The target is Cmr5, a bacterial CRISPR-associated protein, and the binder is a nanobody. The site spans helices and loops of the target, where hydrophobic side chains lie among charged and polar ones.

Target sequence: MKKRIENYIEKAIKLIEEDLSNKKIESLSSAFNGYISSFGAALIQSDLKIAVALFENKKSSKKADSTYLMNLILRLIDENAEEDMLLKYIINSDENEKALKNKIKDAAIAVKLAIRTFDLKDE

Starting nanobody: QVQLQESGGGSVQAGGSLTLSCAASGYIDGFKIMGWFRQAPGKENEGVAAIITSDGNTTYADSVKGRFTISRDNAKDTVYLRMNSLKPEDTAIYYCASFVYSYRTGDLDDYWGQGTQVTVSS

Here is the predicted structure of the unmutated complex.
Amino acid sequence: MKKRIENYIEKAIKLIEEDLSNKKIESLSSAFNGYISSFGAALIQSDLKIAVALFENKKSSKKADSTYLMNLILRLIDENAEEDMLLKYIINSDENEKALKNKIKDAAIAVKLAIRTFDLKDE
Amino acid sequence: QVQLQESGGGSVQAGGSLTLSCAASGYIDGFKIMGWFRQAPGKENEGVAAIITSDGNTTYADSVKGRFTISRDNAKDTVYLRMNSLKPEDTAIYYCASFVYSYRTGDLDDYWGQGTQVTVSS
């Protein structure tokens, strides 16, 4: 397993535990498996910005939607990010787009694996 | 400031087709993605399709790929969602959204329409 992915899994588990403890989210939705897999597929078929835009929106509840997953990815790739949206971070970034896309792909894999270690709620 | 107005919603039998339109007004010099999001009863908002208005690159949710087509008419500042082979599961309020990155300020802002109802009966 790629070392970056291993590091992201460990960090993702800690972040999710903190988010549950701090009530940033009340539970992990059973839909999250589908959302993160669909995001990974969108990254393969699409430009990075448009893939993220499809999964990130402010109208949804943070507790039960794909926007939380995008926030989690942002925190994995840059714990010091000032942006509150992954899309804004990508647009503002000076990093090579292919390199940034690869980090985000690795973070998405890590999130997919990390959520398996938690109980998921049907809703 | 950008304002978005959806149209084209309504009721249709399963297997039917509808086309949604989203007209944008107002101008911001910047990078723009437009897309469609939907919220079914008792479900969270989900992305359906999106397009980069400058180059026409698109993406689709897996659940609609092959059935829905997003397109643009830049002369009218309008984006369309052609929905074919509609299923009862496509029943939702459909929202147009625009994500605009301002070259002047470096800010990313999102704009949303009021929503249009699509109902697909079996």
């Amino acid at each position: 397993m790629k070392k970056r992915i291993e590091n992201y899994i460990e960090k993702a588990i800690k972040l999710i535990e903190e988010d549950l403890s701090n009530k940033k989210i009340e539970s992990l939705s059973s839909a999250f498996n589908g959302y993160i897999s669909s995001f990974g597929a969108a990254l393969i078929q699409s430009d990075l910005k448009i893939a993220v835009a499809l999964f990130e929106n402010k109208k949804s509840s943070k507790k039960a939607d794909s926007t939380y997953l995008m926030n989690l990815i942002l925190r994995l790739i840059d714990e010091n990010a000032e942006e509150d949206m992954l899309l804004k971070y990508i647009i503002n970034s000076d990093e090579n787009e292919k390199a940034l896309k690869n980090k985000i792909k690795d973070a998405a894999i890590a999130v997919k694996l990390a959520i398996r270690t938690f109980d998921l709620k049907d809703e | 400031q950008v304002q978005l107005q959806e149209s084209g919603g309504g009721s249709v039998q399963a297997g039917g087709s509808l086309t949604l339109s989203c007209a944008a007004s107002g101008y911001i010099d910047g990078f723009k993605i437009m897309g469609w999001f939907r919220q079914a009863p008792g479900k969270e908002n989900e992305g359906v399709a999106a397009i980069i208005t400058s180059d026409g690159n698109t993406t689709y949710a897996d659940s609609v790929k092959g059935r829905f087509t997003i397109s643009r008419d830049n002369a009218k500042d309008t984006v369309y969602l052609r929905m074919n082979s509609l299923k009862p599961e496509d029943t939702a309020i459909y929202y147009c959204a625009s994500f605009v990155y301002s070259y002047r300020t470096g800010d990313l802002d999102d704009y949303w329409g009021q929503g249009t109802q699509v109902t697909v009966s079996s």

Residues are numbered sequentially along each chain, without an antibody numbering scheme. All structures and binding effects here come from a computer model, and none is measured.

## Mutant 1: position 33

Q: What does p.Ile33Asn, in CDR1, do to the starting design?

A: Predicted affinity decreases. The model cannot place either nanobody reliably on the target, so contacts offer no explanation. The starting design stays.

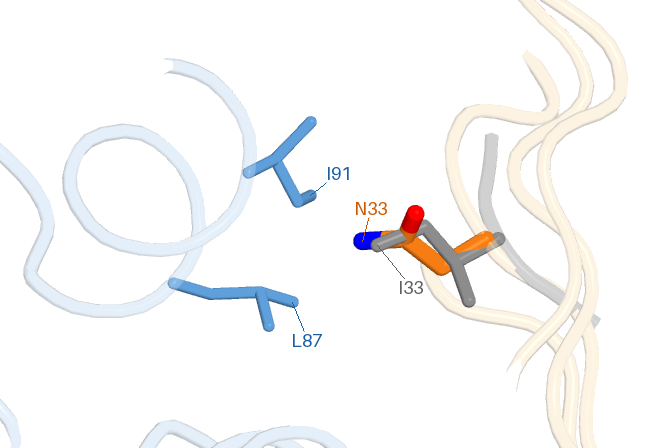
The p.Ile33Asn mutation, with the old binder laid onto the new pose, the old side chain gray, the new one orange, and target Leu87 and Ile91 blue. Dashes in these pictures mark polar contacts in a single prediction; the discussion ignores those that don't recur across predictions.

## Mutant 2: position 110

Q: What happens when p.Asp110Tyr replaces an acid with an aromatic ring in CDR3?

A: Predicted affinity increases greatly. The nanobody now takes a well-defined position, with Tyr110 against target Lys58. A ring can lie along lysine's hydrocarbon stem, which may be the benefit, though removing the charge could also matter. This becomes the best design so far.

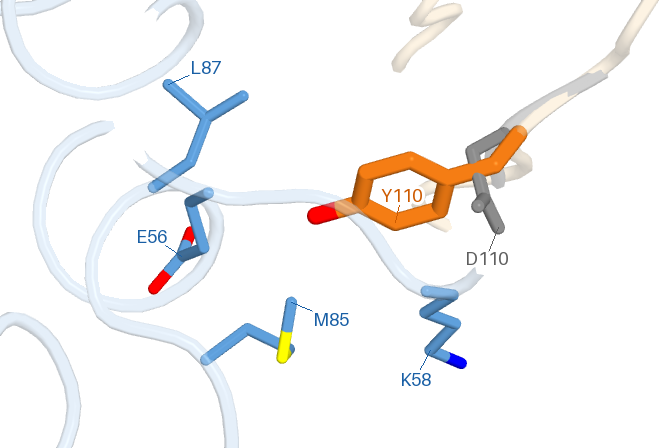
The p.Asp110Tyr mutation with target Glu56, Lys58, Met85 and Leu87.

## Mutant 3: positions 101 and 110

Q: How do p.Tyr101Asp and p.Tyr110Trp fare together in CDR3?

A: The pair comes out behind in the prediction. Binder Tyr101 rests on target Ile91 and hydrogen-bonds to target Asn92, whereas aspartate only grazes Ile91. Trp110 trades target Lys58 for Ala53, Met85 and Leu87. Binder Phe99 gains target Ile91, while binder Leu108 loses target Leu87. The missing Tyr101 contacts are a plausible cost, but neither mutation is isolated.

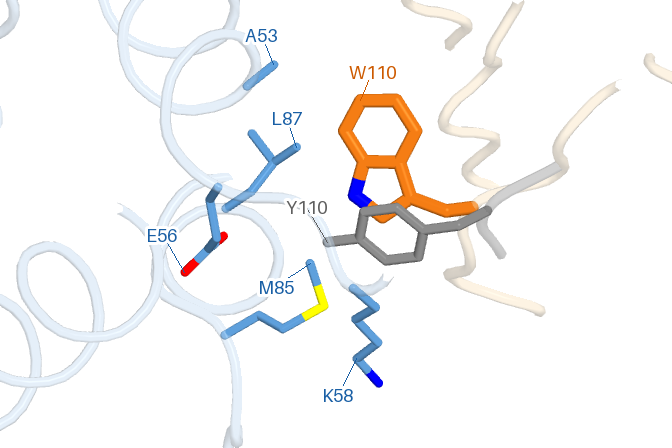
The p.Tyr110Trp mutation with target Ala53, Lys58, Met85 and Leu87.

## Mutant 4: position 108

Q: What follows from enlarging a CDR3 side chain with p.Leu108Phe?

A: This is expected to hurt badly. Leucine sits against target Leu87 and Lys88; phenylalanine keeps Lys88 but meets Met85 in place of Leu87. Both side chains are hydrophobic, so shape probably makes the difference.

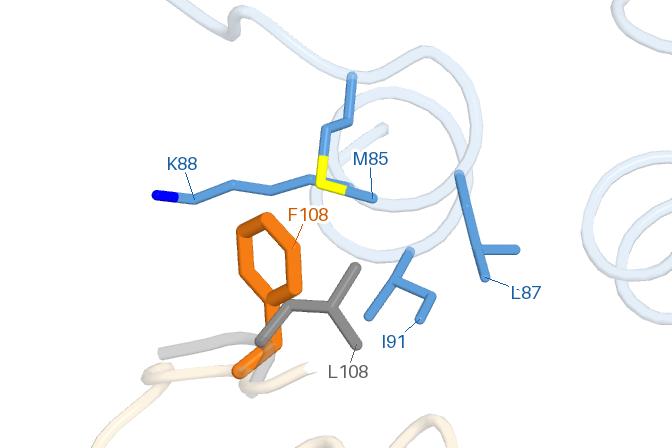
The p.Leu108Phe mutation with target Met85, Leu87 and Lys88.

## Mutant 5: position 57

Q: And p.Asn57Val, which makes a polar CDR2 residue nonpolar?

A: Predicted affinity decreases sharply. Either side chain only brushes target Asp47 and Ile50, and binder Glu44 gains a hydrogen bond to target Ser61. These contacts do not account for the drop.

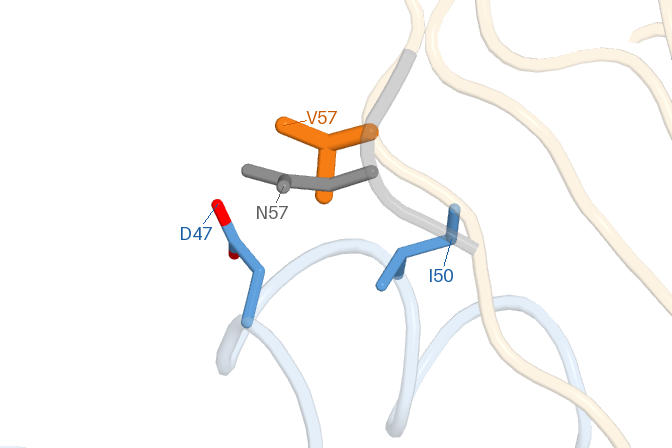
The binder's p.Asn57Val mutation with target Asp47 and Ile50.

## Mutant 6: positions 52 and 110

Q: What comes of combining p.Ile52Val in CDR2 with p.Tyr110Glu in CDR3?

A: The mutant falls far behind in the prediction. The shorter Val52 keeps target Ile50 but loses Asp47. Glu110 lies against target Asn57 and Lys58, hydrogen-bonding to the lysine's backbone. Binder Asn57 and Thr59 gain hydrogen bonds to target Asp47, but Thr59 loses its bond to target Ser46 and its contact with Leu54, and binder Ile33 leaves target Ala53. The new polar contacts may not repay the lost hydrophobic packing, though the blame cannot be divided between the mutations.

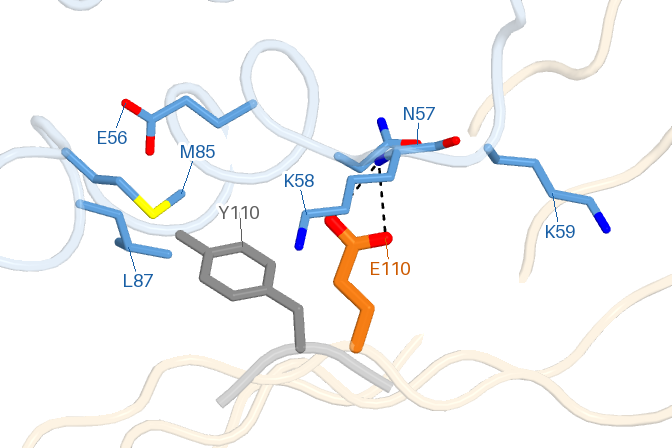
The p.Tyr110Glu mutation with target Glu56, Asn57, Lys58 and Lys59.

## Mutant 7: positions 101 and 110

Q: Suppose two CDR3 tyrosines become branched residues, through p.Tyr101Ile and p.Tyr110Thr?

A: There is a large decrease in predicted affinity. Ile101 contacts target Leu87 and Ile91 but cannot make tyrosine's hydrogen bond to Asn92. Thr110 gives up target Lys58 and finds no lasting partner. Either loss could outweigh the gains nearby, where binder Asp107 forms a salt bridge with target Lys88 and binder Leu108 reaches target Met85.

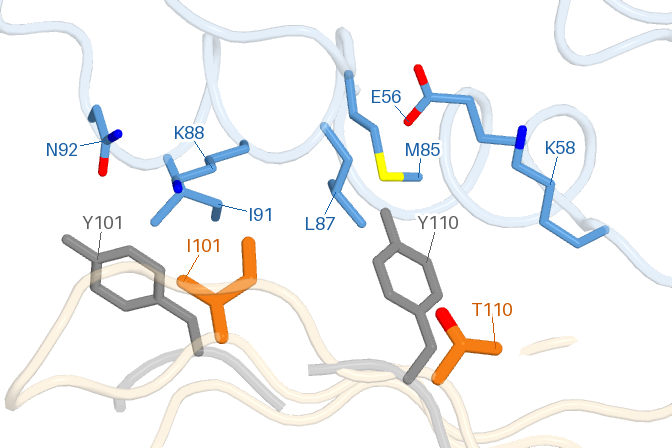
The p.Tyr101Ile and p.Tyr110Thr mutations with target Lys58, Leu87, Ile91 and Asn92.

## Mutant 8: positions 33 and 101

Q: What is the effect of p.Ile33Trp in CDR1 alongside p.Tyr101Val in CDR3?

A: Together they are expected to hurt severely. In the best design so far, Ile33 nestles among target Lys49, Ile50 and Ala53, and Tyr101 engages target Ile91 and Asn92. The mutant has no dependable placement at all. Tryptophan may be too bulky, valine too short, or both.

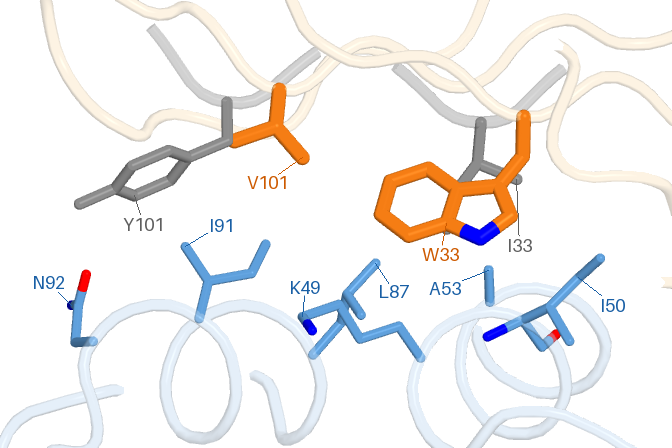
The p.Ile33Trp and p.Tyr101Val mutations with target Lys49, Ile50, Ala53, Ile91 and Asn92.

## Mutant 9: positions 99 and 101

Q: Where do p.Phe99Tyr and p.Tyr101Asn, both in CDR3, leave the design?

A: It comes out behind in the prediction. Tyr99 keeps phenylalanine's contact with target Leu87, adds Ala53, and hydrogen-bonds to the target backbone at Ala53 and Glu56. Binder Glu44 also bonds to target Ser61. Asn101 still meets target Ile91 but loses the bond to Asn92. Every mutant replacing Tyr101 has trailed, which suggests it matters, although each carries a second mutation.

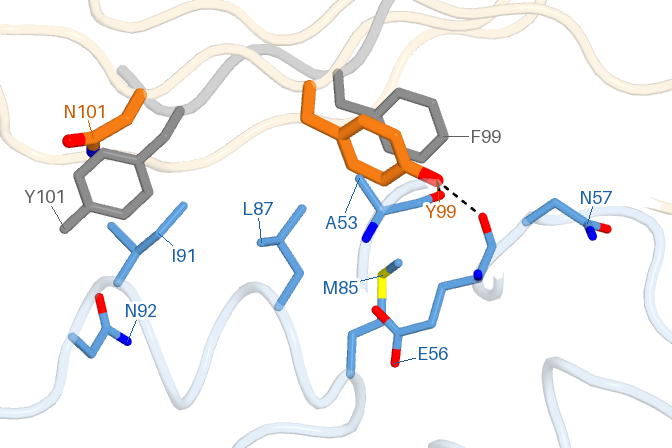
The p.Phe99Tyr and p.Tyr101Asn mutations with target Ala53, Glu56, Leu87, Ile91 and Asn92.

## Mutant 10: position 107

Q: What does removing a CDR3 acid with p.Asp107His do?

A: Predicted affinity decreases steeply. Aspartate makes only glancing contact with target Lys88, and histidine holds no consistent contact. Opposite charges attract even without close packing, so the lost pull toward that lysine may be the cause.

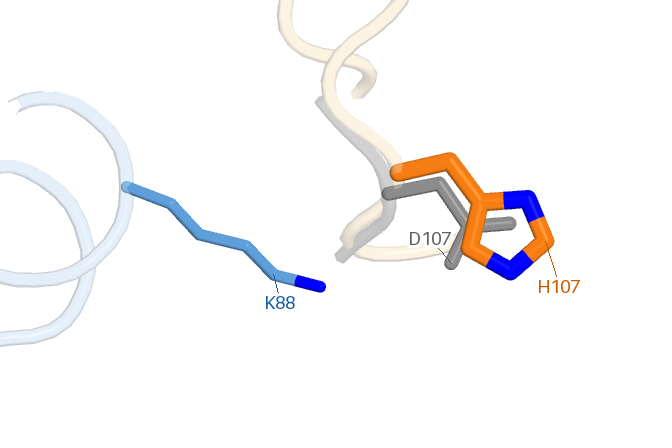
The p.Asp107His mutation with target Lys88.

## Mutant 11: position 52

Q: How does the design respond to p.Ile52Pro in CDR2?

A: It lands far behind in the prediction. Like valine earlier, proline keeps target Ile50 and loses Asp47. Binder Ala50 and Thr59 both come away from target Ile50, despite new contacts for binder Asn57, Thr59 and Phe99. Proline's constrained backbone may reshape the surface that surrounds target Ile50.

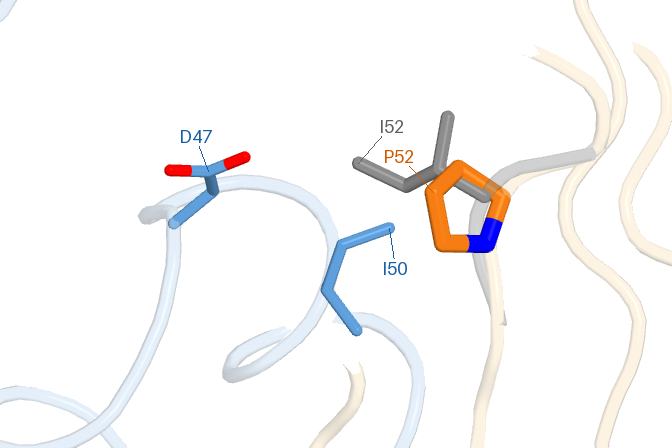
The p.Ile52Pro mutation with target Asp47 and Ile50.

## Mutant 12: position 108

Q: What about p.Leu108Ile, which moves one methyl branch in CDR3?

A: The change is expected to hurt a great deal. Both isomers contact target Leu87 and Lys88, so the partners alone do not explain it. With the phenylalanine result, it suggests a preference for leucine's particular shape.

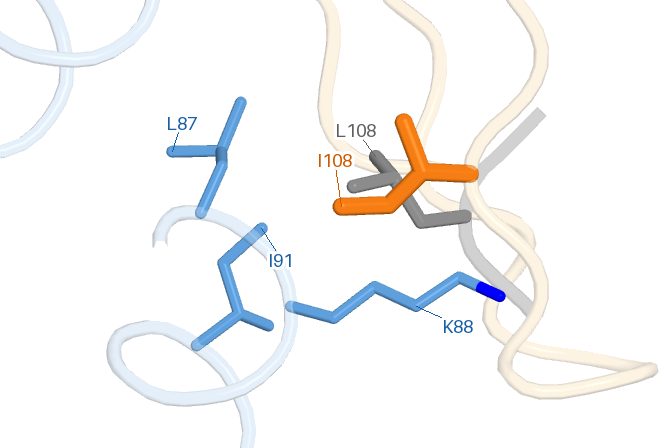
The p.Leu108Ile mutation with target Leu87, Lys88 and Ile91.

## Mutant 13: position 106

Q: What happens when p.Gly106Arg adds a long, positive side chain to CDR3?

A: Predicted affinity increases. Glycine only skims target Lys88, and arginine lightly meets both Lys88 and Asn92. Next door, binder Asp107 gains a salt bridge with that lysine, so the benefit may be indirect. Arg106 joins Tyr110 in the best design so far.

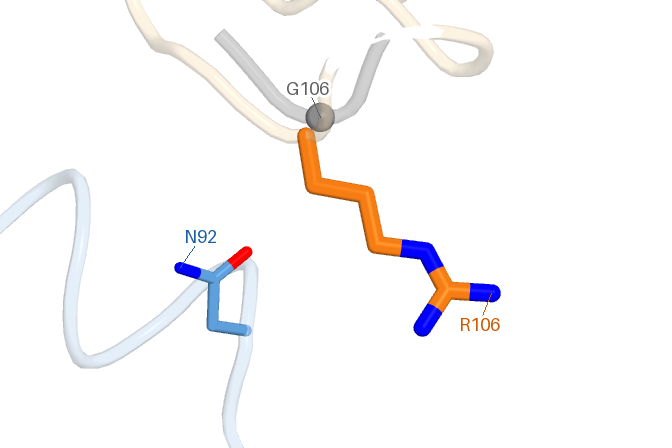
The p.Gly106Arg mutation with target Asn92.

## Mutant 14: positions 57 and 110

Q: How do two smaller residues fare, p.Asn57Ser in CDR2 and p.Tyr110Val in CDR3?

A: This mutant comes out ahead in the prediction. Ser57 retains faint contact with target Ile50 but none with Asp47. Tyr110 lies along target Lys58 and by now hydrogen-bonds to Glu56; valine settles against target Met85 instead.

Elsewhere, binder Glu44 gains a salt bridge with target Lys63, the backbone of binder Asn45 bonds to target Asn57, and binder Phe99 reaches target Glu56, while binder Trp112 loses target Lys59. The framework may be seated better, though neither mutation can take sole credit. Both are carried forward.

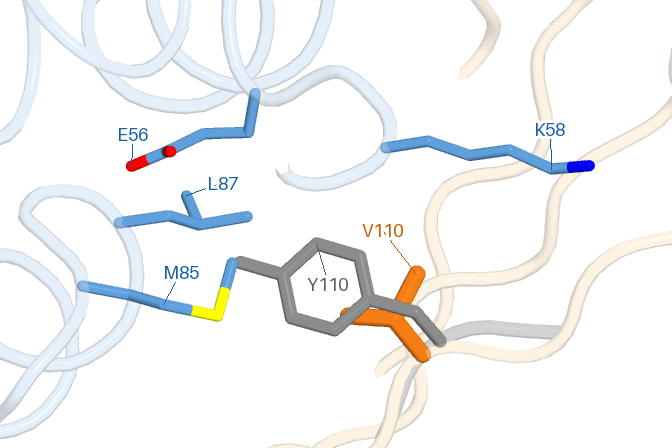
The p.Tyr110Val mutation with target Glu56, Lys58, Met85 and Leu87.

## Mutant 15: position 99

Q: What does p.Phe99Met do by exchanging a CDR3 ring for a flexible chain?

A: Predicted affinity decreases. Phenylalanine spans target Ala53, Glu56, Met85 and Leu87, while methionine keeps only Ala53. The binder also loses the Glu44 salt bridge, the Asn45 backbone bond, and a hydrogen bond from Arg106 to the backbone of target Asn92. New packing against target Asp47 and Lys59 apparently cannot replace a ring that bridges two stretches of the target.

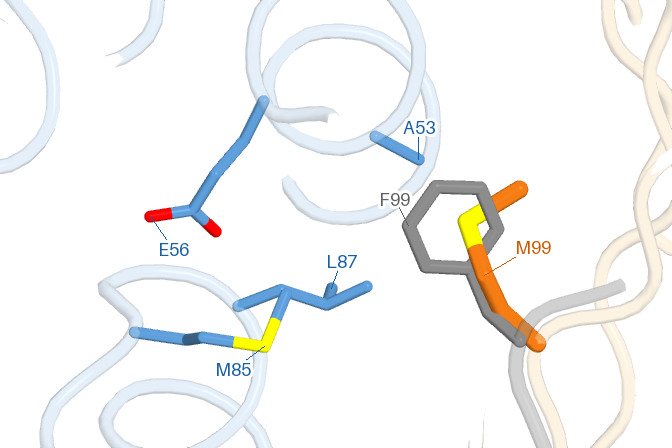
The p.Phe99Met mutation with target Ala53, Glu56, Met85 and Leu87.

## What this target wants

The best design overall is mutant 14, which carries p.Asn57Ser, p.Gly106Arg and p.Asp110Val relative to the start. It comes out far ahead of the start in the prediction, with a confidently modelled interface.

Final nanobody: QVQLQESGGGSVQAGGSLTLSCAASGYIDGFKIMGWFRQAPGKENEGVAAIITSDGSTTYADSVKGRFTISRDNAKDTVYLRMNSLKPEDTAIYYCASFVYSYRTRDLDVYWGQGTQVTVSS

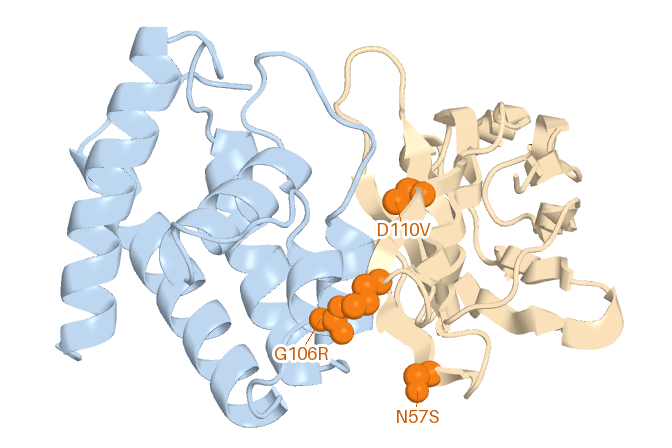
The whole final complex, with the target pale blue, the binder pale orange, and side chains that differ from the start as orange spheres.

The predictions favor a hydrophobic center with a polar rim. Binder Ile33, Ala50, Ile52 and Thr59 gather around target Ile50. In CDR3, the favored set is an aromatic ring at 99 reaching target Ala53 and Leu87, leucine at 108 against target Leu87 and Lys88, and probably tyrosine at 101 for target Ile91 and Asn92. Binder position 110 does well with tyrosine, or with valine when paired with Ser57.

At the rim, the predictions favor aspartate at 107 facing target Lys88, and arginine at 106 beside target Asn92. Framework residues Phe37, Asn45 and Trp112 surround target Asn57, and binder Glu44 pairs with target Lys63, though no mutation tests them directly.

The binder changes to avoid, as modelled, are proline at 52, valine at 57, methionine at 99, histidine at 107, and phenylalanine or even isoleucine at 108. Replacing Ile33 or Tyr101, or placing an acid at 110, also looks unfavorable, on less direct evidence.